Antibody Fv design against a cupin domain protein

A lysine on one of the target's loops offers a positive charge at a site that also includes a stretch rich in proline and other nonpolar residues. The target is a cupin domain-containing protein from Pseudomonadota, possibly one domain of it, and the binder is an antibody Fv.

Target: MSTSKPKIACSHLADSQWERKGLRGFLEYRDLGVVEATEGRFGANVGRAFQAFKPGADAPMHYHTVGFHLTYVLKGWSRSYYEGLGEVVLRAGDCLTYEGEIPQAHLEYSEDFEVLQVTMPADFPTVPIDRK

Starting Fv: VH: DVQLQESGPSLVKPSQTLSLTCSVTGDSIEFRPWSWIRKFPGNRLEYMGYVFTDKRTYYNPSLKSRISITRDTSKNQYYLDLNSVTTEDTATYYCANISLSYWGQGTLVTVSA VL: DIVLTQSPATLSVTPGNSVSLSCRASQSIGERLHWYQQKSHESPRLLIKYADTLVSGIPSRFSGSGSGTDFTLSINSVETEDFGMYFCQQSLLVPYTFGGGTKLEIK

Here is the predicted structure of the unmutated complex.
């Protein structure tokens, strides 16, 4: 893969494919072409619920090894905890952005939840936080 | 194509520090995390950790205070230091990207008196 | 840590026959399970990512399936170059962990 060519990516919703291979198992994800266009320097996707949120689908305390993370809710709502902010409900039109390794937990999502996510880098590890 | 190559000593004495270099070509190490993995005799693989930035590292709790992973973006290299080694640290050491889709060739390090 | 248990430990097969290798996770990992081949004196080679996605350049006789805790790597019509070790690896949480491996050998 070339590391120096500028690229343009255009993603039309009507032509998009939804994949269930992502960070959260009850969400399916639409690729936006950002990973390929930036050669992995940035990642972006739209996630949407394909099934009702079930008990046990919550994500316990963890952090992501990112330099940048943006979450913008397109539909529905999510309930999460972020260290330094506390418990927060994000609804359609709301945006949460952070840099670095912010401890967080994801508690609940609405049945119609849909979200845009942007990260730097595209491919990042997730680190569990032991809550004894 | 991304290529990774390990270098360093093949023999280290017990209680010393094992130090390895990974040289990366075809990608810049600056903007994403990079990994170290080892394979013990008997085919057991262990993820050792990664470095993203000087302050954003991860070390497997099994290695805790013995491991340090650092980088030099000007040389496009990152490094493994494993302190106080014993014969149980004899393994083939690999560097790899974070998704483990690109691996170096591996370097066998034997810890022996 | 998330434990991955592979079975069988050794699988003997006549070339041309099909085989399946099992990997079971100690907790649900969704589809974040990857399969590697490692031949003698080589580094691991990624075959399948995210449970069932064939990596570019890998022959189509390899396929993967499963989600949650139970995963399968299938090799349809094994060829002589397929012998070696096969490992599964989870990428849900660090430390990433690997299964103990399955050795594929000629019968």

None of these binders has been made or assayed, and all structures and binding effects are computed. Numbering runs sequentially along each chain and follows no antibody scheme. Binder residues are labelled heavy or light. Each variant is built on and compared with the incumbent, the best design up to that point.

Heavy Phe52Lys, light Leu93Tyr and light Tyr96Asn together are predicted to destabilize the complex greatly. In the incumbent, heavy Phe52 lies against target Thr65, Val66, Gly67 and Pro121, light Leu93 meets target Thr126 and Pro128, and light Tyr96 grazes target Pro125. The variant has no reliable pose. Putting a charge on a largely nonpolar patch may be costly, but the three effects cannot be separated.

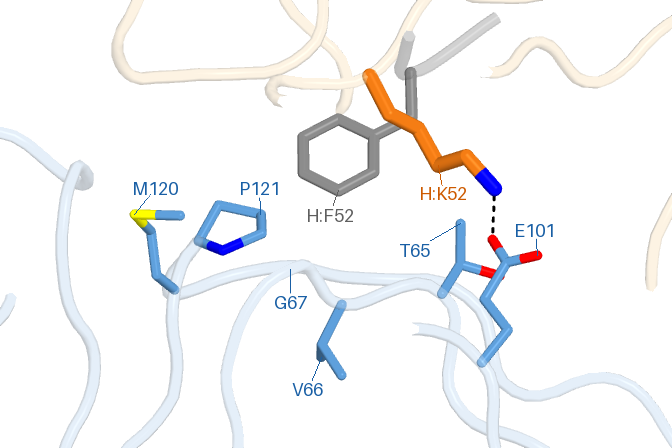
Heavy Phe52Lys near target Thr65, Val66, Gly67 and Pro121, with the old side chain gray, the new one orange and target residues blue. Only one of the repeated predictions is pictured each time, with dashes for its possible hydrogen bonds; only those that persist from model to model count as bonds in the text.

Heavy Tyr50His is strongly disfavored by the calculation. The tyrosine hydrogen-bonds to target Thr65 and rests against both that residue and Pro125. With histidine the binding mode becomes uncertain, perhaps because the shorter side chain cannot supply the same hydrogen bond and packing.

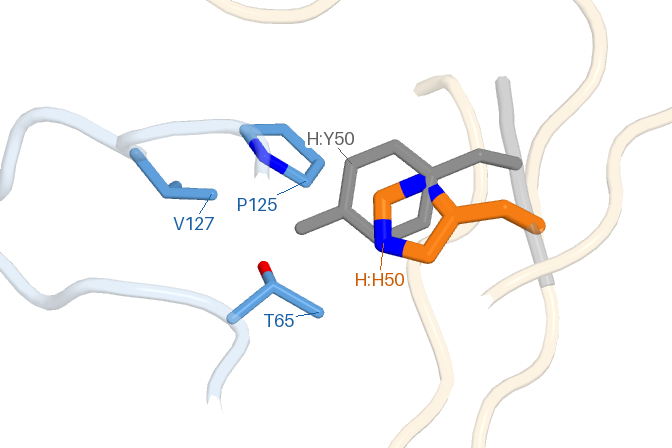
Heavy Tyr50His with target Thr65, Pro125 and Val127.

Heavy Ile98Arg brings a large predicted loss. The isoleucine, in CDR-H3, sits against target Asp123 and Pro125. Arginine could in principle pair with the aspartate, but no dependable pose emerges, which suggests that compact nonpolar shape matters more here than opposite charge.

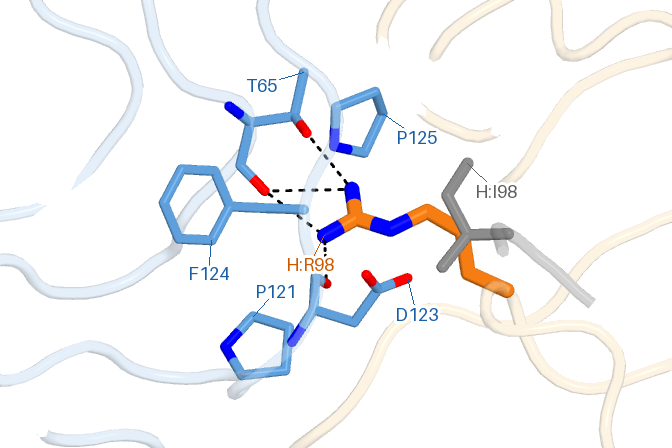
Heavy Ile98Arg beside target Asp123, Phe124 and Pro125.

Light Tyr50Phe, Asp52Gly and Val94Ala, made together, are predicted to weaken binding sharply. Light Tyr50 brushes target Lys21, and light Asp52 forms a salt bridge with it. Light Val94 hydrogen-bonds backbone to backbone with target Thr126 and touches Val127. Glycine cannot keep the salt bridge and alanine offers less surface, though the unresolved pose leaves the cause open.

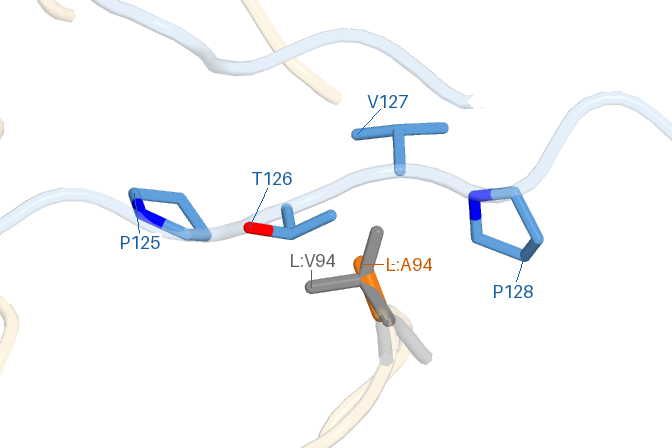
Light Val94Ala along target Pro125, Thr126, Val127 and Pro128.

With light Arg32Tyr, the calculation gives a large loss. This CDR-L1 arginine leans on target Leu23, and the tyrosine variant cannot be placed with confidence. A broad, rigid ring may fit poorly where a flexible chain lies.

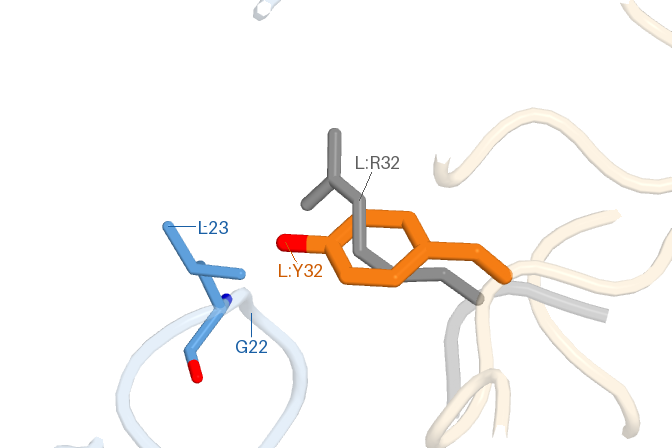
Light Arg32Tyr next to target Gly22 and Leu23.

Light Tyr96His is predicted to destabilize the complex severely, and it yields no trustworthy pose. The tyrosine only skims target Pro125, so its contacts do not explain an effect this size. It may instead support the surrounding loops, as this part of CDR-L3 often does near the heavy chain.

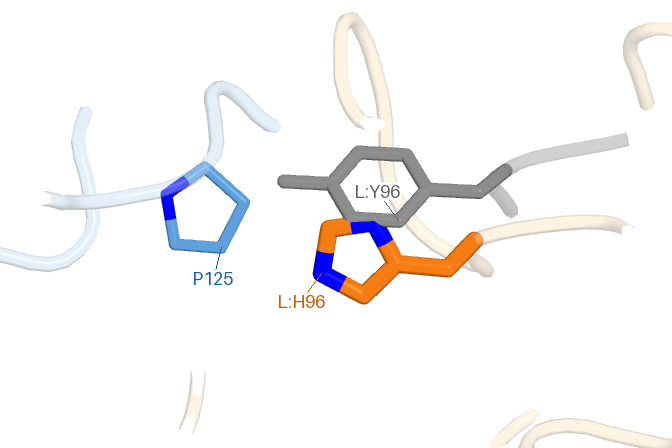
Light Tyr96His and target Pro125.

Heavy Phe31Val leaves predicted binding about the same. The phenylalanine lies against target Arg41, whereas valine makes only a glancing contact with target Pro121, and heavy Phe52 loses touch with target Gly67. The ring's contact seems to contribute little, and the incumbent stays.

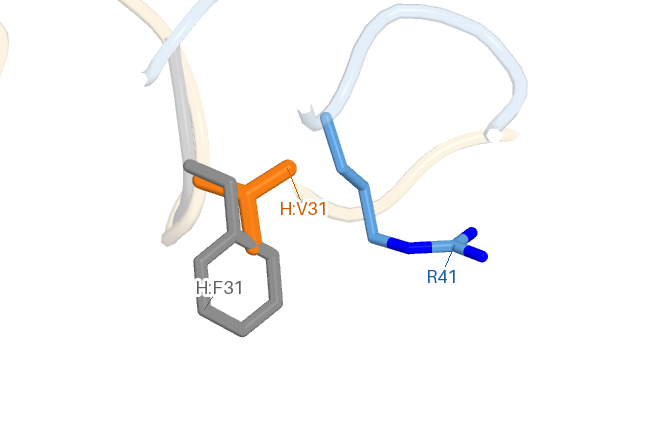
Heavy Phe31Val near target Arg41.

Heavy Pro33Ile is predicted to strengthen binding. The CDR-H1 proline hardly reaches target Pro121, Asp123 and Pro125, while isoleucine settles against Thr65, Pro121 and Phe124, plausibly filling an underused nonpolar space. Heavy Phe52 also gains target Met120. The gain comes even though light Leu93 leaves target Thr126 and heavy Arg32 shifts off target Pro121 toward the like charge of Arg41. This variant becomes the incumbent.

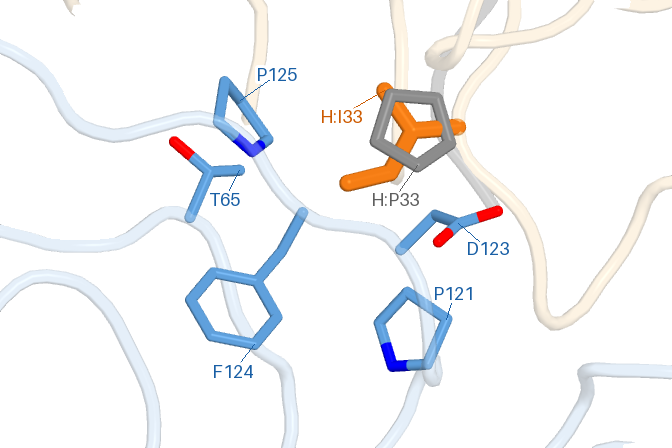
Heavy Pro33Ile among target Thr65, Pro121, Asp123, Phe124 and Pro125.

The combination of heavy Arg32Tyr, heavy Tyr50Ser and light Tyr96Phe is heavily disfavored by the calculation. Heavy Arg32 hydrogen-bonds to the backbone of target Glu39 and Gly40, while the two tyrosines keep their earlier contacts around target Thr65 and Pro125. No firm pose is found for the variant. Both tyrosines have already proved sensitive in the predictions, so the loss says little about heavy position 32.

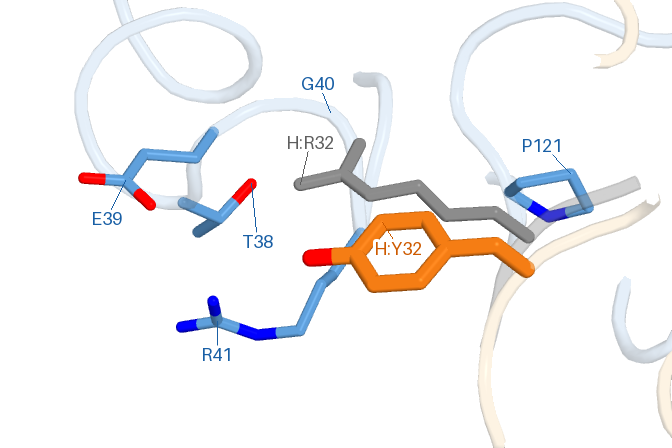
Heavy Arg32Tyr by target Glu39, Gly40 and Arg41.

Heavy Arg32Thr, heavy Ile33Asn and light Leu93Thr add up to a large predicted loss, with no settled pose. Threonine may be too short to reach the target Glu39 backbone as heavy Arg32 does. The other substitutions put polar groups where heavy Ile33 meets target Pro121 and Phe124 and where light Leu93 meets target Pro128. Any of these could contribute.

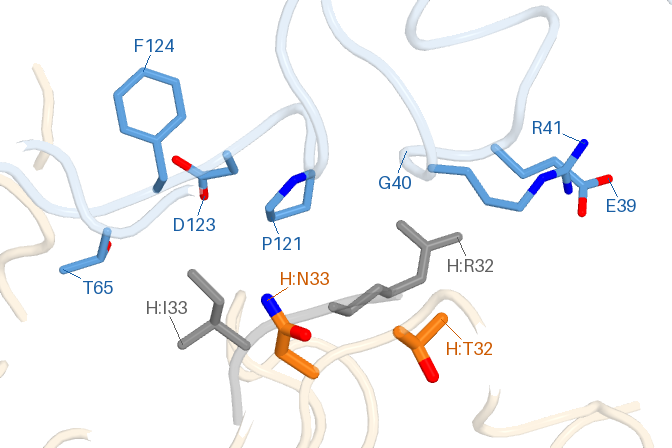
Heavy Ile33Asn and Arg32Thr with target Glu39, Gly40, Thr65, Pro121 and Phe124.

Heavy Ile98Trp is predicted to weaken binding drastically. The isoleucine's fit against target Asp123 and Pro125 gives way to an uncertain pose. Tryptophan and arginine differ in chemistry but are both much larger than isoleucine, so limited room is a reasonable inference.

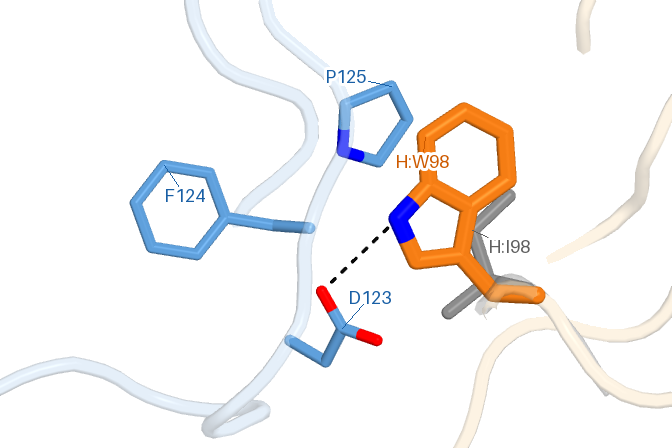
Heavy Ile98Trp beside target Asp123, Phe124 and Pro125.

Heavy Phe52Leu with light Asp52Glu and Leu93Asn is predicted to destabilize the complex greatly. The substitutions remove the ring spanning target Thr65 to Gly67, Met120 and Pro121, lengthen the acid paired with target Lys21, and place an amide by target Pro128. Although the first two are conservative, no credible pose results, and no single substitution can be blamed.

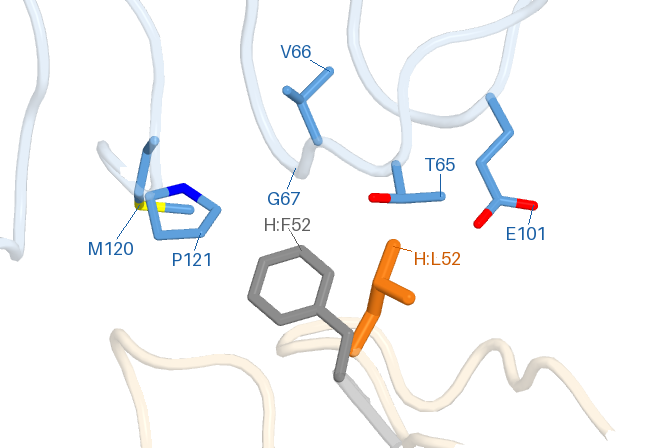
Heavy Phe52Leu facing target Thr65, Val66, Gly67, Met120 and Pro121.

Light Tyr96Met is strongly disfavored by the calculation, and its pose is unreliable. Like histidine, this flexible nonpolar side chain does not stand in for tyrosine. The faint original contact with target Pro125 again offers no explanation, leaving a structural role as a possibility.

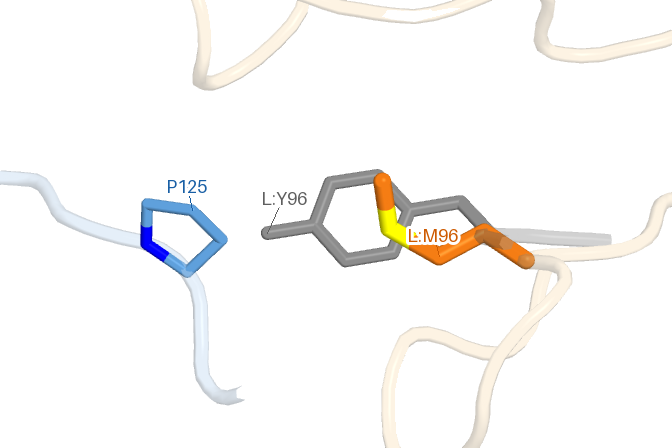
Light Tyr96Met near target Pro125, with the variant laid onto the earlier design's pose.

Light Leu93Tyr alone gives a predicted gain. Leucine now reaches only target Pro128, whereas tyrosine covers Thr126 as well, and aromatic rings generally pack well against proline. Heavy Arg32 also no longer sits close to target Arg41. The substitution is carried forward. Its earlier appearance in a disfavored trio shows how companions may mask a useful change.

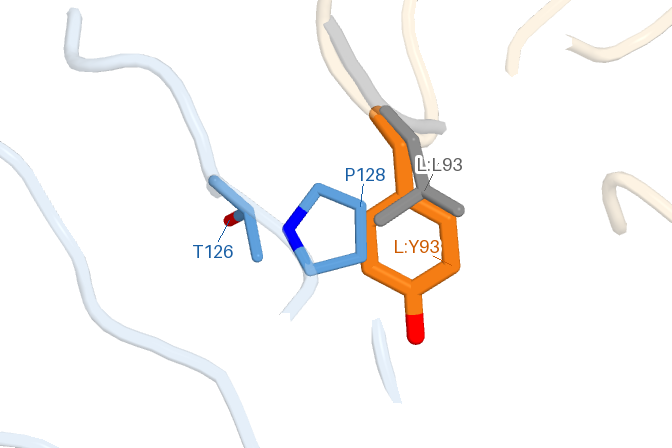
Light Leu93Tyr against target Thr126 and Pro128.

Heavy Arg32Lys is predicted to stabilize the complex. Both side chains hydrogen-bond to the backbone of target Glu39 and lie against Gly40, so the contacts do not account for the difference. Lysine keeps the charge and most of the reach with a smaller tip, which may fit more easily. It joins the incumbent.

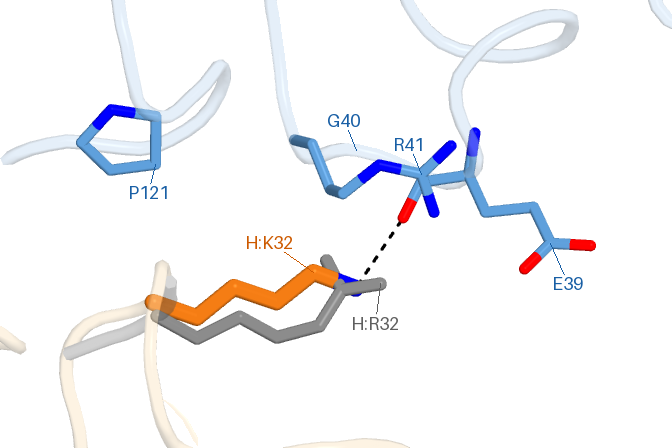
Heavy Arg32Lys with target Glu39, Gly40 and Arg41.

Heavy Glu30Leu, light Gly30Asn and light Glu31Met are jointly favored by the calculation. Heavy position 30 has no lasting target contact before or after. Light Asn30 adds a hydrogen bond to the backbone of target Leu23, which glycine lacked, and light Met31 lies along target Lys21 as the glutamate did. The new bond is a plausible contributor, but the gain belongs to the set, and all three are kept.

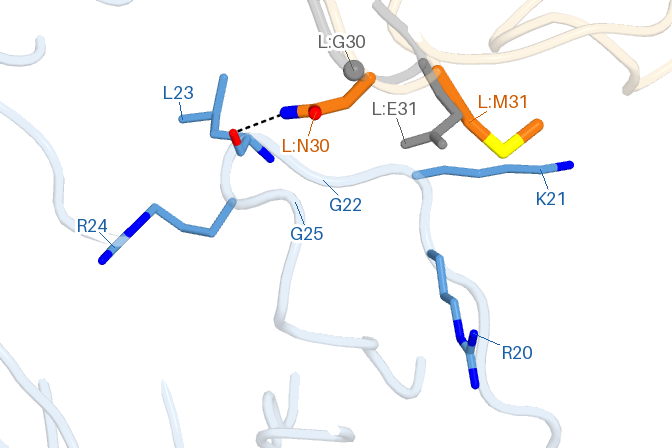
Light Glu31Met and Gly30Asn along the target loop from Arg20 to Gly25.

Light Arg32Leu makes no appreciable difference to predicted binding. Leucine preserves the contact with target Leu23 and adds Gly22. The positive charge therefore appears dispensable, and tyrosine's earlier loss more likely reflects its shape. The incumbent retains arginine.

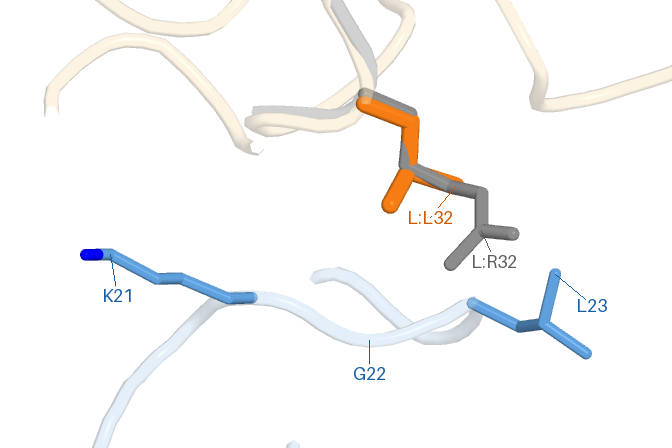
Light Arg32Leu beside target Lys21, Gly22 and Leu23.

The best design overall carries heavy Glu30Leu, Arg32Lys and Pro33Ile with light Gly30Asn, Glu31Met and Leu93Tyr. It is predicted to bind far more strongly than the starting Fv, and its interface is modelled with confidence.

Final Fv: VH: DVQLQESGPSLVKPSQTLSLTCSVTGDSILFKIWSWIRKFPGNRLEYMGYVFTDKRTYYNPSLKSRISITRDTSKNQYYLDLNSVTTEDTATYYCANISLSYWGQGTLVTVSA VL: DIVLTQSPATLSVTPGNSVSLSCRASQSINMRLHWYQQKSHESPRLLIKYADTLVSGIPSRFSGSGSGTDFTLSINSVETEDFGMYFCQQSLYVPYTFGGGTKLEIK

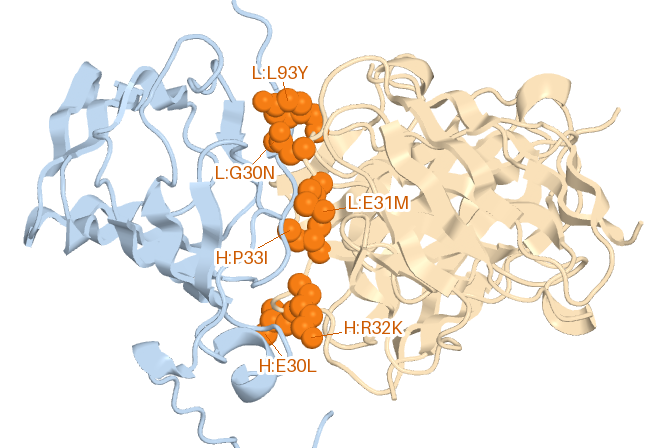
The whole final complex, with the target pale blue, the binder pale orange and side chains that differ from the start as orange spheres.

For this target, the predictions favor close nonpolar packing around Thr65 and the stretch from Met120 to Pro128. That means isoleucine at heavy 33 and 98, tyrosine at heavy 50 to hydrogen-bond with target Thr65, and tyrosine at light 93 over target Pro128. Heavy Phe52 and light Val94, with its backbone bond to target Thr126, also cover this surface, though they are only ever changed alongside other residues.

On the target's loops, the predictions favor lysine at heavy 32 reaching the Glu39 backbone. The best design surrounds target Lys21 with light Met31, Tyr50, Asp52 and Thr53, the last two giving a salt bridge and a hydrogen bond, while light Asn30 bonds to the target Leu23 backbone. None of these light-chain contributions is isolated.

Heavy 31 tolerates valine and light 32 tolerates leucine. The calculation argues against bulky side chains at heavy 98, histidine at heavy 50, tyrosine at light 32, and replacing light Tyr96, however little that residue touches the target.